Client: The target is a DUF3105 domain-containing protein from a Chloroflexota bacterium: MRILRRNSPWIAALALILLAAACGGGDKELDLSDYAYPVEKIDEIDDRNHFPTGQTYDAYNSDPPTSGPHADTFAPAGVSELAVAREVAVHNMEHAGVVVWYNCQAEPALDADACTTLRNQLSQVVLQEVAGGNEVLMTPYSLMETRIALTAWGYLDTFEEFDDARVRDFINTFECNFDPEGFC

The starting minibinder is: KEFKRKAFELLYLLQKAGYSYEEKMIVYRKFKEAIENFGLSPEEAYEEFLELPAENSVEEFIEILRQ

The predicted pose of the binder on its target:
């Protein structure tokens, strides 16, 4: 059977939508006074064009990027052990998400044990925040000059030493701040 | 939170199935309308939208939603 059911309850209810006025919803208001750490506001690139995944964009105005044209796919929330392309991660931020970037090879390079420790520390925070319902992607990024970066649409925080409170506070401050498609 | 969780589950499933960005957003907007304007729970809407692609070709499904 390939026919959409005409008498589906929600299809019939759509026919009555013009007679209902619904008030509601609250916006998450960004309050930078709740974030105690340095954070950089990056000018938004005024272009949210989607292009096929696998193509690159070479005119981002920060590294890691925080806005601009991006891939037409996004990565699932959680910890990625393989590098997520920058252009894919920008799509995650357009979906109101936060990205946690790390580079064990940033100067001075971490040895294998220290890199494992850093990944475990970051992963524990990210997985807890994802379990709590926040959209967070963690990815390695080998071209980054700093050890750790936190990004949301238009915001960048970079630092060298793992800081549990800083990562948690960034996620809770900036997740759902930019939400053009109404996921939040 | 349940809306957000189910919305991203739907979008990721459509992405794995090879839907274009435009097609995914058409589905998402109808999914959102079903919940916000017509009283479905996120779970109810998710199950209904999973059923629709299985009953139609992708092209037929998207065309119906554009109506």
């Amino acid at each position: 059977m390939r026919i959409l059911r005409r008498n589906s309850p929600w299809i019939a209810a759509l026919a009555l939508i013009l007679l209902a006025a619904a008030c509601g919803g609250g916006d998450k208001e960004l309050d930078l006074s709740d974030y105690a750490y340095p954070v950089e506001k990056i000018d938004e690139i005024d272009d949210r064009n989607h292009f096929p995944t696998g193509q690159t964009y070479d005119a981002y105005n920060s590294d890691p990027p925080t806005s601009g044209p991006h891939a037409d796919t996004f990565a699932p929330a959680g910890v990625s052990e393989l590098a997520v392309a920058r252009e894919v991660a920008v799509h995650n931020m357009e979906h109101a998400g936060v990205v946690v970037w790390y580079n064990c090879q940033a100067e001075p390079a971490l040895d294998a044990d220290a890199c494992t420790t850093l990944r475990n520390q970051l992963s524990q925070v990210v997985l807890q925040e994802v379990a709590g319902g926040n959209e967070v992607l963690m990815t390695p990024y080998s071209l980054m000059e700093t050890r750790i970066a936190l990004t949301a649409w238009g915001y960048l925080d970079t630092f060298e030493e793992f800081d549990d409170a800083r990562v948690r506070d960034f996620i809770n401050t900036f997740e759902c701040n930019f939400d053009p498609e109404g996921f939040c | 939170k349940e809306f957000k969780r189910k919305a991203f589950e739907l979008l990721y499933l459509l992405q794995k199935a090879g839907y274009s960005y435009e097609e995914k957003m058409i589905v998402y907007r109808k999914f959102k309308e079903a919940i916000e304007n017509f009283g479905l729970s996120p779970e109810e809407a998710y199950e209904e939208f999973l059923e629709l692609p299985a009953e139609n070709s992708v092209e037929e499904f998207i065309e119906i939603l554009r109506q």

Where do they meet?

Consultant: The binder's first two helices lie against target F74, P76, H95, E135 and the stretch from E175 to F183. Binder residues farther along touch target L4 and W10 to I17. Every structure and binding verdict here is computed, not measured.

Client: Comment on whether Y28R/L52A favours binding. Y28 rests on target E181 and F183 and hydrogen-bonds to the E181 and G182 backbone; L52 touches target L4.

Consultant: It strongly disfavours predicted binding, and no reliable pose emerges. Losing the ring against F183 may matter, though L52A could contribute.

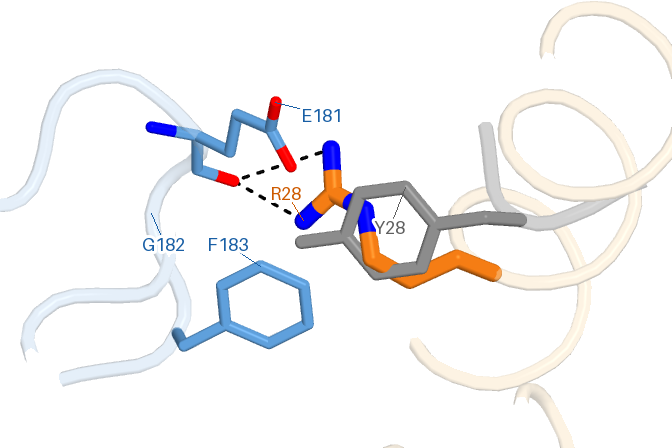
Y28R near target E181, G182 and F183, with old side chains gray, new ones orange and target residues blue. In every panel, a dashed line is a polar contact in that particular model; some don't hold up in repeat predictions, and the text doesn't count them.

Client: K1G/F38D: good idea or bad? K1 grazes target G133, and F38 lies against target A13, L14 and I17.

Consultant: Good idea: predicted affinity rises, making this the running best. Neither new residue holds a steady contact, and the binder shifts, releasing target W10 and L4. That hydrophobic patch appears dispensable, but the contacts don't explain the gain.

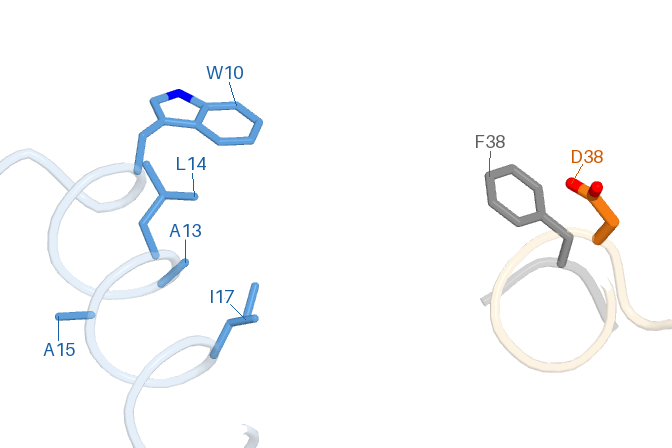
F38D with target A13, L14 and I17.

Client: Up, down or flat after F3Y/L11Q/Y12F/K32R? F3 touches target F183, L11 spans F74 and F183, Y12 covers F74 and P76, and K32 hydrogen-bonds to the G182 backbone.

Consultant: Far down in the prediction, with no dependable pose. Polar glutamine may suit the two target rings poorly, but it isn't tested alone.

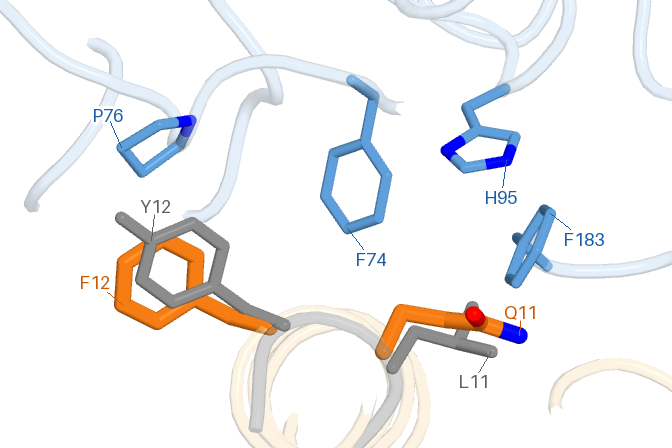
L11Q/Y12F with target F74, P76 and F183.

Client: Will L11I/Y12G/K24P/K32R engage the target more strongly? Besides those L11, Y12 and K32 contacts, K24 hydrogen-bonds to the target's D72 backbone.

Consultant: No, much less strongly, as modelled, and its placement is uncertain. Glycine removes a packing surface, and both it and proline can destabilise helices.

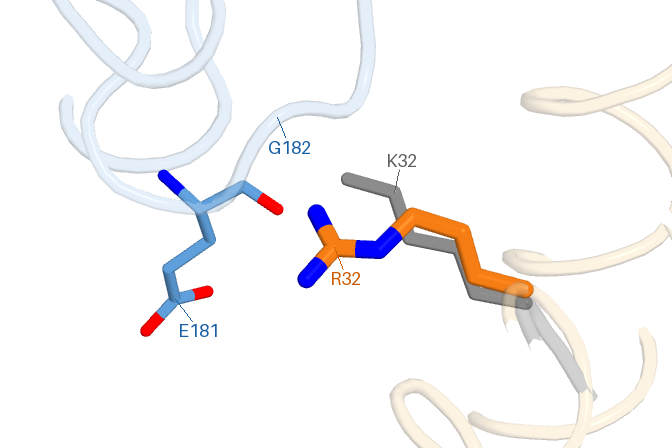
K32R with target E181 and G182.

Client: If K4H/A34V were the only difference, would binding stay the same? K4 touches target F183, salt-bridges to E175 and hydrogen-bonds to the G133 backbone; A34 has no steady partner.

Consultant: No, it is predicted to decrease. H4 hydrogen-bonds to target E175 and the H95 backbone, nestling among A96, E135, C176, F183 and C184; V34 contacts nothing steadily. Binder G1 and R5 gain contacts as the pose moves, while A7, Y21 and K24 lose some. Neither mutation can be singled out.

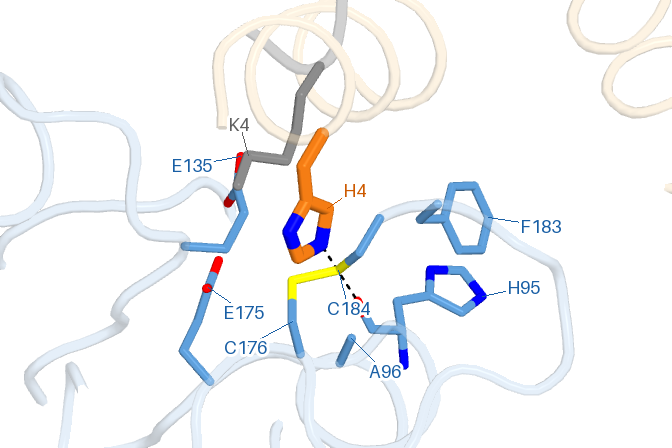
K4H with target H95, E135, E175 and F183.

Client: Is F8V/K32S stronger or weaker than the running best? F8 sits among target F74, H95, E135 and F183, and K32 bonds to G182.

Consultant: Much weaker by prediction, without a credible pose. Valine fills less space and serine may not reach G182; the cost could lie in the combination.

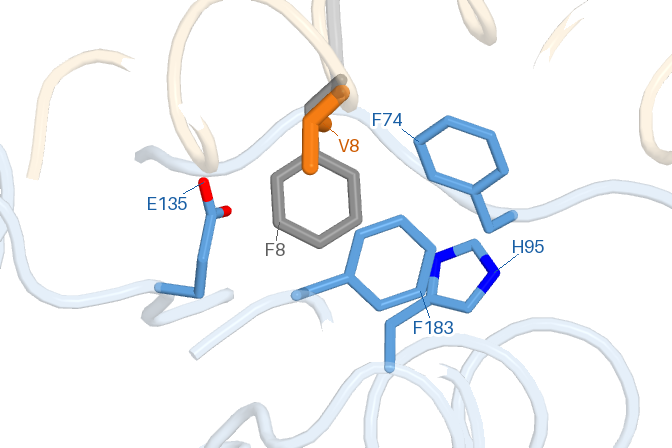
F8V with target F74, H95, E135 and F183.

Client: Does F8Y/Y12K/Q15I/Y21H favour or disfavour binding? F8 and Y12 flank target F74. Q15 touches T73 and F74, hydrogen-bonding to the latter's backbone; Y21 touches H50 and H91 and hydrogen-bonds to E181.

Consultant: It heavily disfavours computed binding, leaving no trustworthy pose. Isoleucine cannot make glutamine's side-chain hydrogen bond, one of several possible causes.

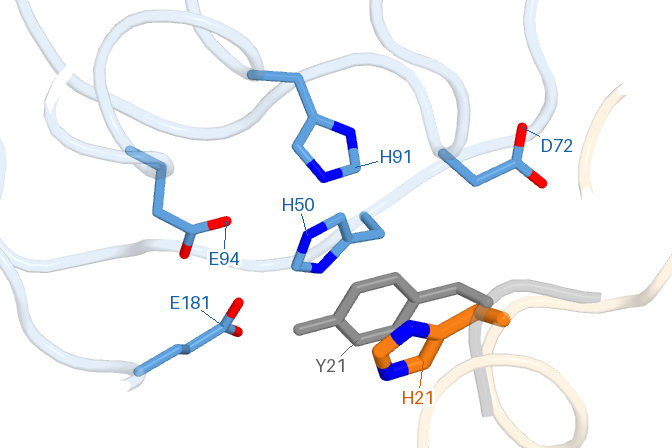
Y21H with target H50, H91 and E181.

Client: Is F3A/Q15M/Y21L/M25A a good idea? F3 leans on target F183 and M25 on E181, while Q15 and Y21 make those same hydrogen bonds.

Consultant: Bad idea: predicted binding drops sharply and the pose is unresolved. Two hydrogen-bonding groups go and two side chains shrink, which plausibly adds up.

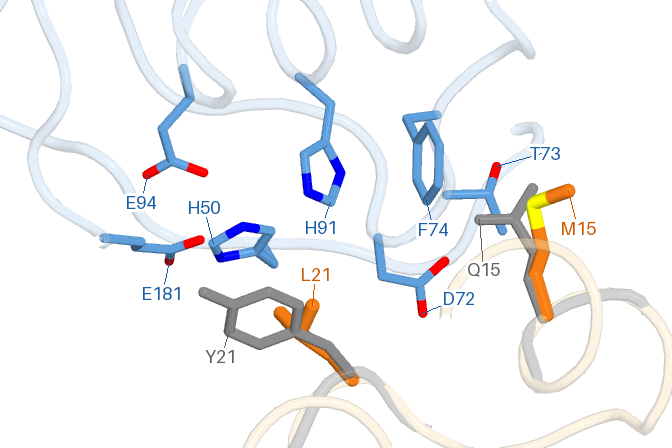
Y21L/Q15M with target T73, F74 and E181.

Client: Up, down or flat for K4H/F8L/Y28F/L65M? K4 reaches target G133, E175 and F183; F8 sits between F74 and F183. Y28 touches F183 and bonds to the E181 and G182 backbone; L65 has no steady contact.

Consultant: Up, in the prediction, so this becomes the running best. H4 occupies the pocket it found before, L8 keeps all of F8's partners, and F28 stays on target F183 without the hydrogen bonds. M65 remains off the interface. Binder G1 and R5 gain contacts around target G133, while A7, Y21 and K24 again lose some. Since K4H also appears in a weaker design, its value may depend on the accompanying mutations.

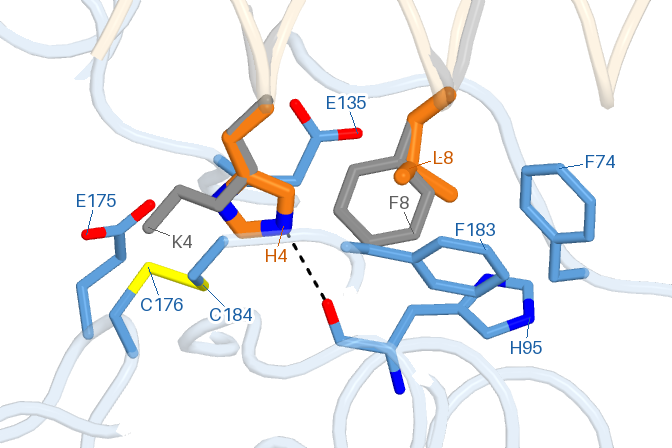
K4H/F8L with target F74, H95, E175 and F183.

Client: Will R5K/Y21R bind more strongly? R5 lies along target G133 and N134 and salt-bridges to E135; Y21 hydrogen-bonds to E181.

Consultant: No, far less strongly in the model, with no convincing pose. Both new residues are positive, so charge complementing those glutamates seems insufficient; shape probably matters too.

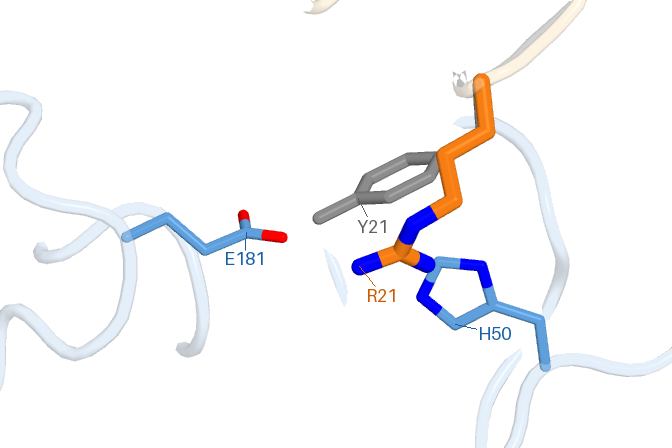
Y21R with target H50 and E181.

Client: With only D38N/E48R changed, would binding stay the same? D38 now touches target R6, and E48 brushes R2 and I3.

Consultant: Yes, about the same is expected, and the running best stands. The pose shifts and neither replacement keeps a steady contact, suggesting these peripheral contacts contribute little.

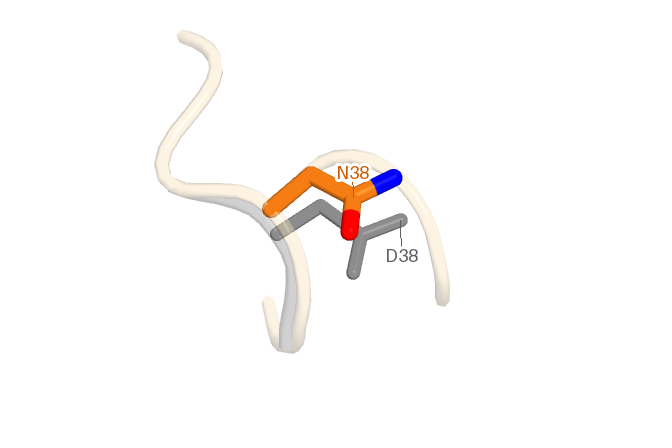
D38N, with no target residue near enough to draw.

Client: Is H4Y/Q15R stronger or weaker? H4 bonds to target H95 and E175, and Q15 to the F74 backbone.

Consultant: Predicted to be much weaker, with no settled pose. Tyrosine may be too large for the histidine's pocket, or arginine too long beside F74.

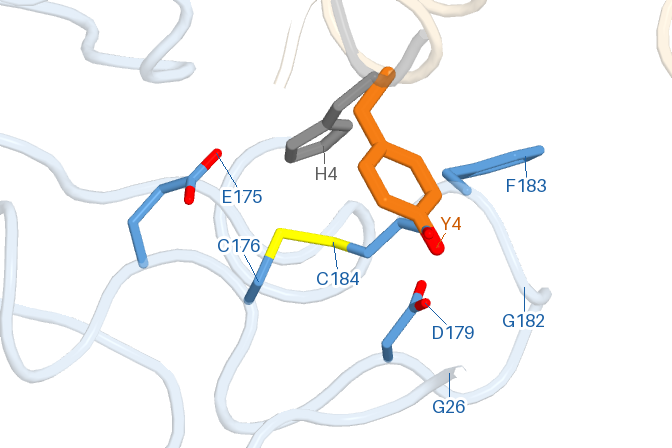
H4Y with target E175, C176, F183 and C184.

Client: Comment on G1N/L8V/F28Y/E48P. G1 makes a backbone hydrogen bond with target G133, L8 touches F74, H95, E135 and F183, F28 touches F183, and E48 skims R2 and I3.

Consultant: Predicted binding is neither favoured nor disfavoured, so nothing carries forward. N1 keeps the bond, which needs no side chain. V8 retains only target F74 and E135, Y28 adds a bond to the G182 backbone, and P48 has no steady partner. Valine at 8 is thus tolerable here, perhaps offset by Y28.

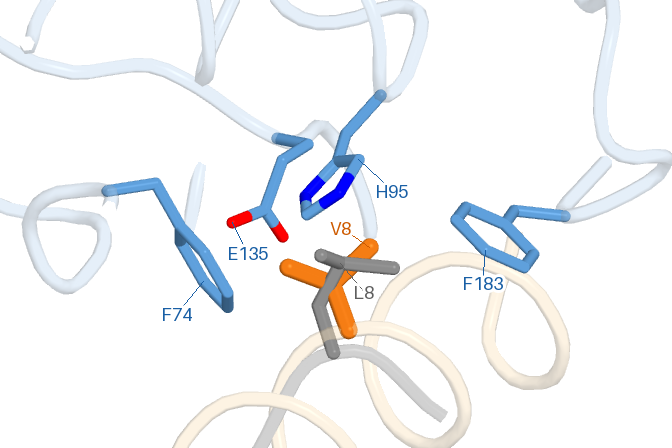
L8V with target F74, H95, E135 and F183.

Client: L11I/Y12I/F28T/N37K: good or bad? L11 and Y12 cover target F74, also reaching F183 and P76 respectively. F28 rests on F183, and N37 just reaches R6.

Consultant: Bad; modelled binding drops. Both isoleucines keep those partners, but T28 and K37 hold none. Binder A7 gains target F183, while H4 loses C176, Q15 its packing on F74, and Y21 its E181 bond. Removing the ring at 28 is a plausible contributor.

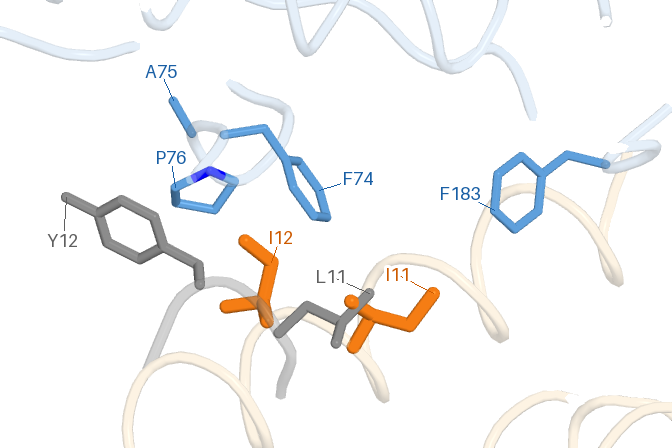
Y12I/L11I with target F74, P76 and F183.

Client: Up, down or flat with L40V/E48W? L40 has no steady contact, and E48 grazes target R2 and I3.

Consultant: Flat, as computed, and not kept. V40 stays clear, W48 only brushes target I3, and binder F61 meets target L4 as the pose shifts. Extra hydrophobic bulk here seems to buy little.

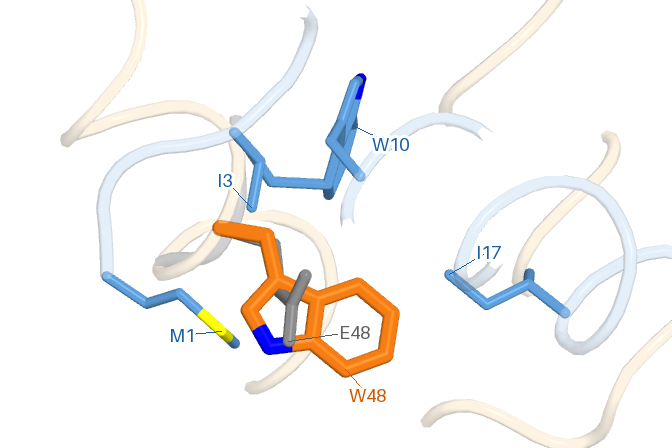
E48W with target M1, I3, W10 and I17.

Client: Will Q15Y/N37Q/L40D/F49M engage more strongly? Q15 touches target T73 and F74 and bonds to the F74 backbone. N37 skims R6; L40 and F49 lack steady partners.

Consultant: No, predicted binding is far weaker. Y15 keeps only T73, and the other three have no steady contact. Binder L11 slips off target F74 and Y21 loses E181. The bulky tyrosine may disrupt the fit around F74, though the other mutations could affect the fold.

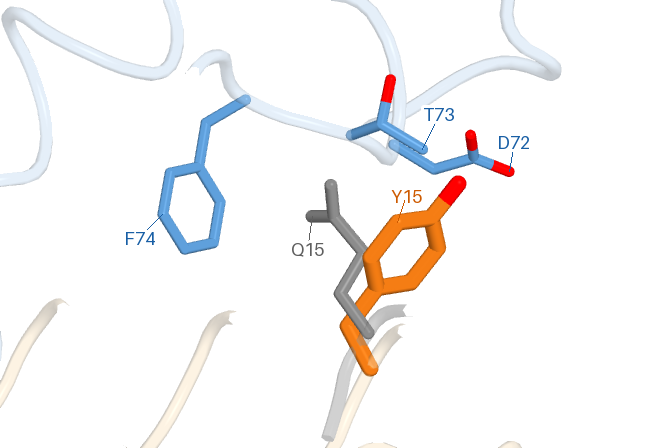
Q15Y with target D72, T73 and F74.

Client: Would binding stay the same with H4S/L8D/Y21G/L52R? H4 fills the pocket by target H95, L8 lies between F74 and F183, Y21 bonds to E181, and L52 has no steady partner.

Consultant: No, a large decrease is predicted, with no reliable pose. Aspartate would bury a negative charge near target E135, while serine and glycine probably leave gaps.

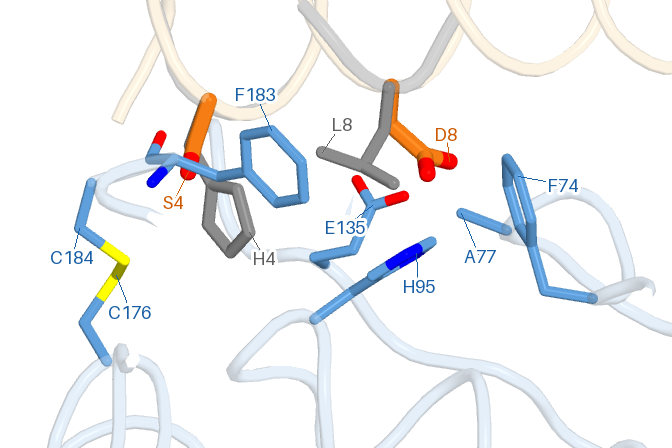
H4S/L8D with target F74, H95, E135 and F183.

Client: Which design is best overall?

Consultant: The one carrying K1G/K4H/F8L/Y28F/F38D/L65M, with a confidently modelled interface and better predicted binding than the start: GEFHRKALELLYLLQKAGYSYEEKMIVFRKFKEAIENDGLSPEEAYEEFLELPAENSVEEFIEIMRQ

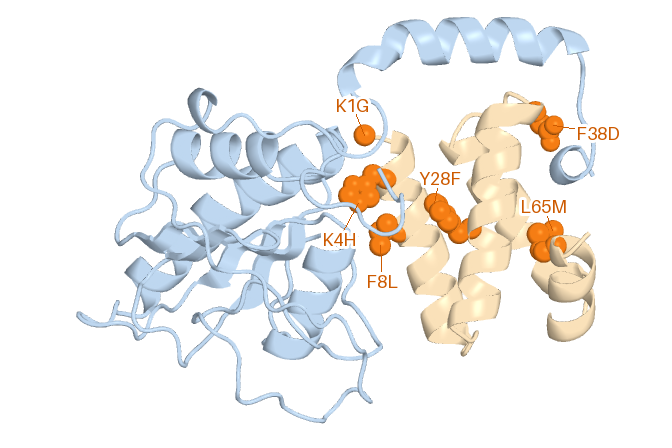
The final complex, target pale blue and binder pale orange, with side chains that differ from the start as orange spheres.

Client: What does this target want from a binder?

Consultant: The predictions favour hydrophobic cover for target F74 and F183, from binder F3, L8, L11, Y12, M25 and an aromatic ring at 28. Around that, they favour binder H4 bonding to target H95 and E175, R5 pairing with E135, Q15 bonding to the F74 backbone, and Y21 bonding to E181.

They disfavour designs with polar or charged residues at binder 8 or 11, glycine or proline in the contacting helices, or replacements for Q15 or Y21. Contacts with the target's N-terminal segment appear to add little. Every design combines mutations, so these preferences for single positions remain inferences.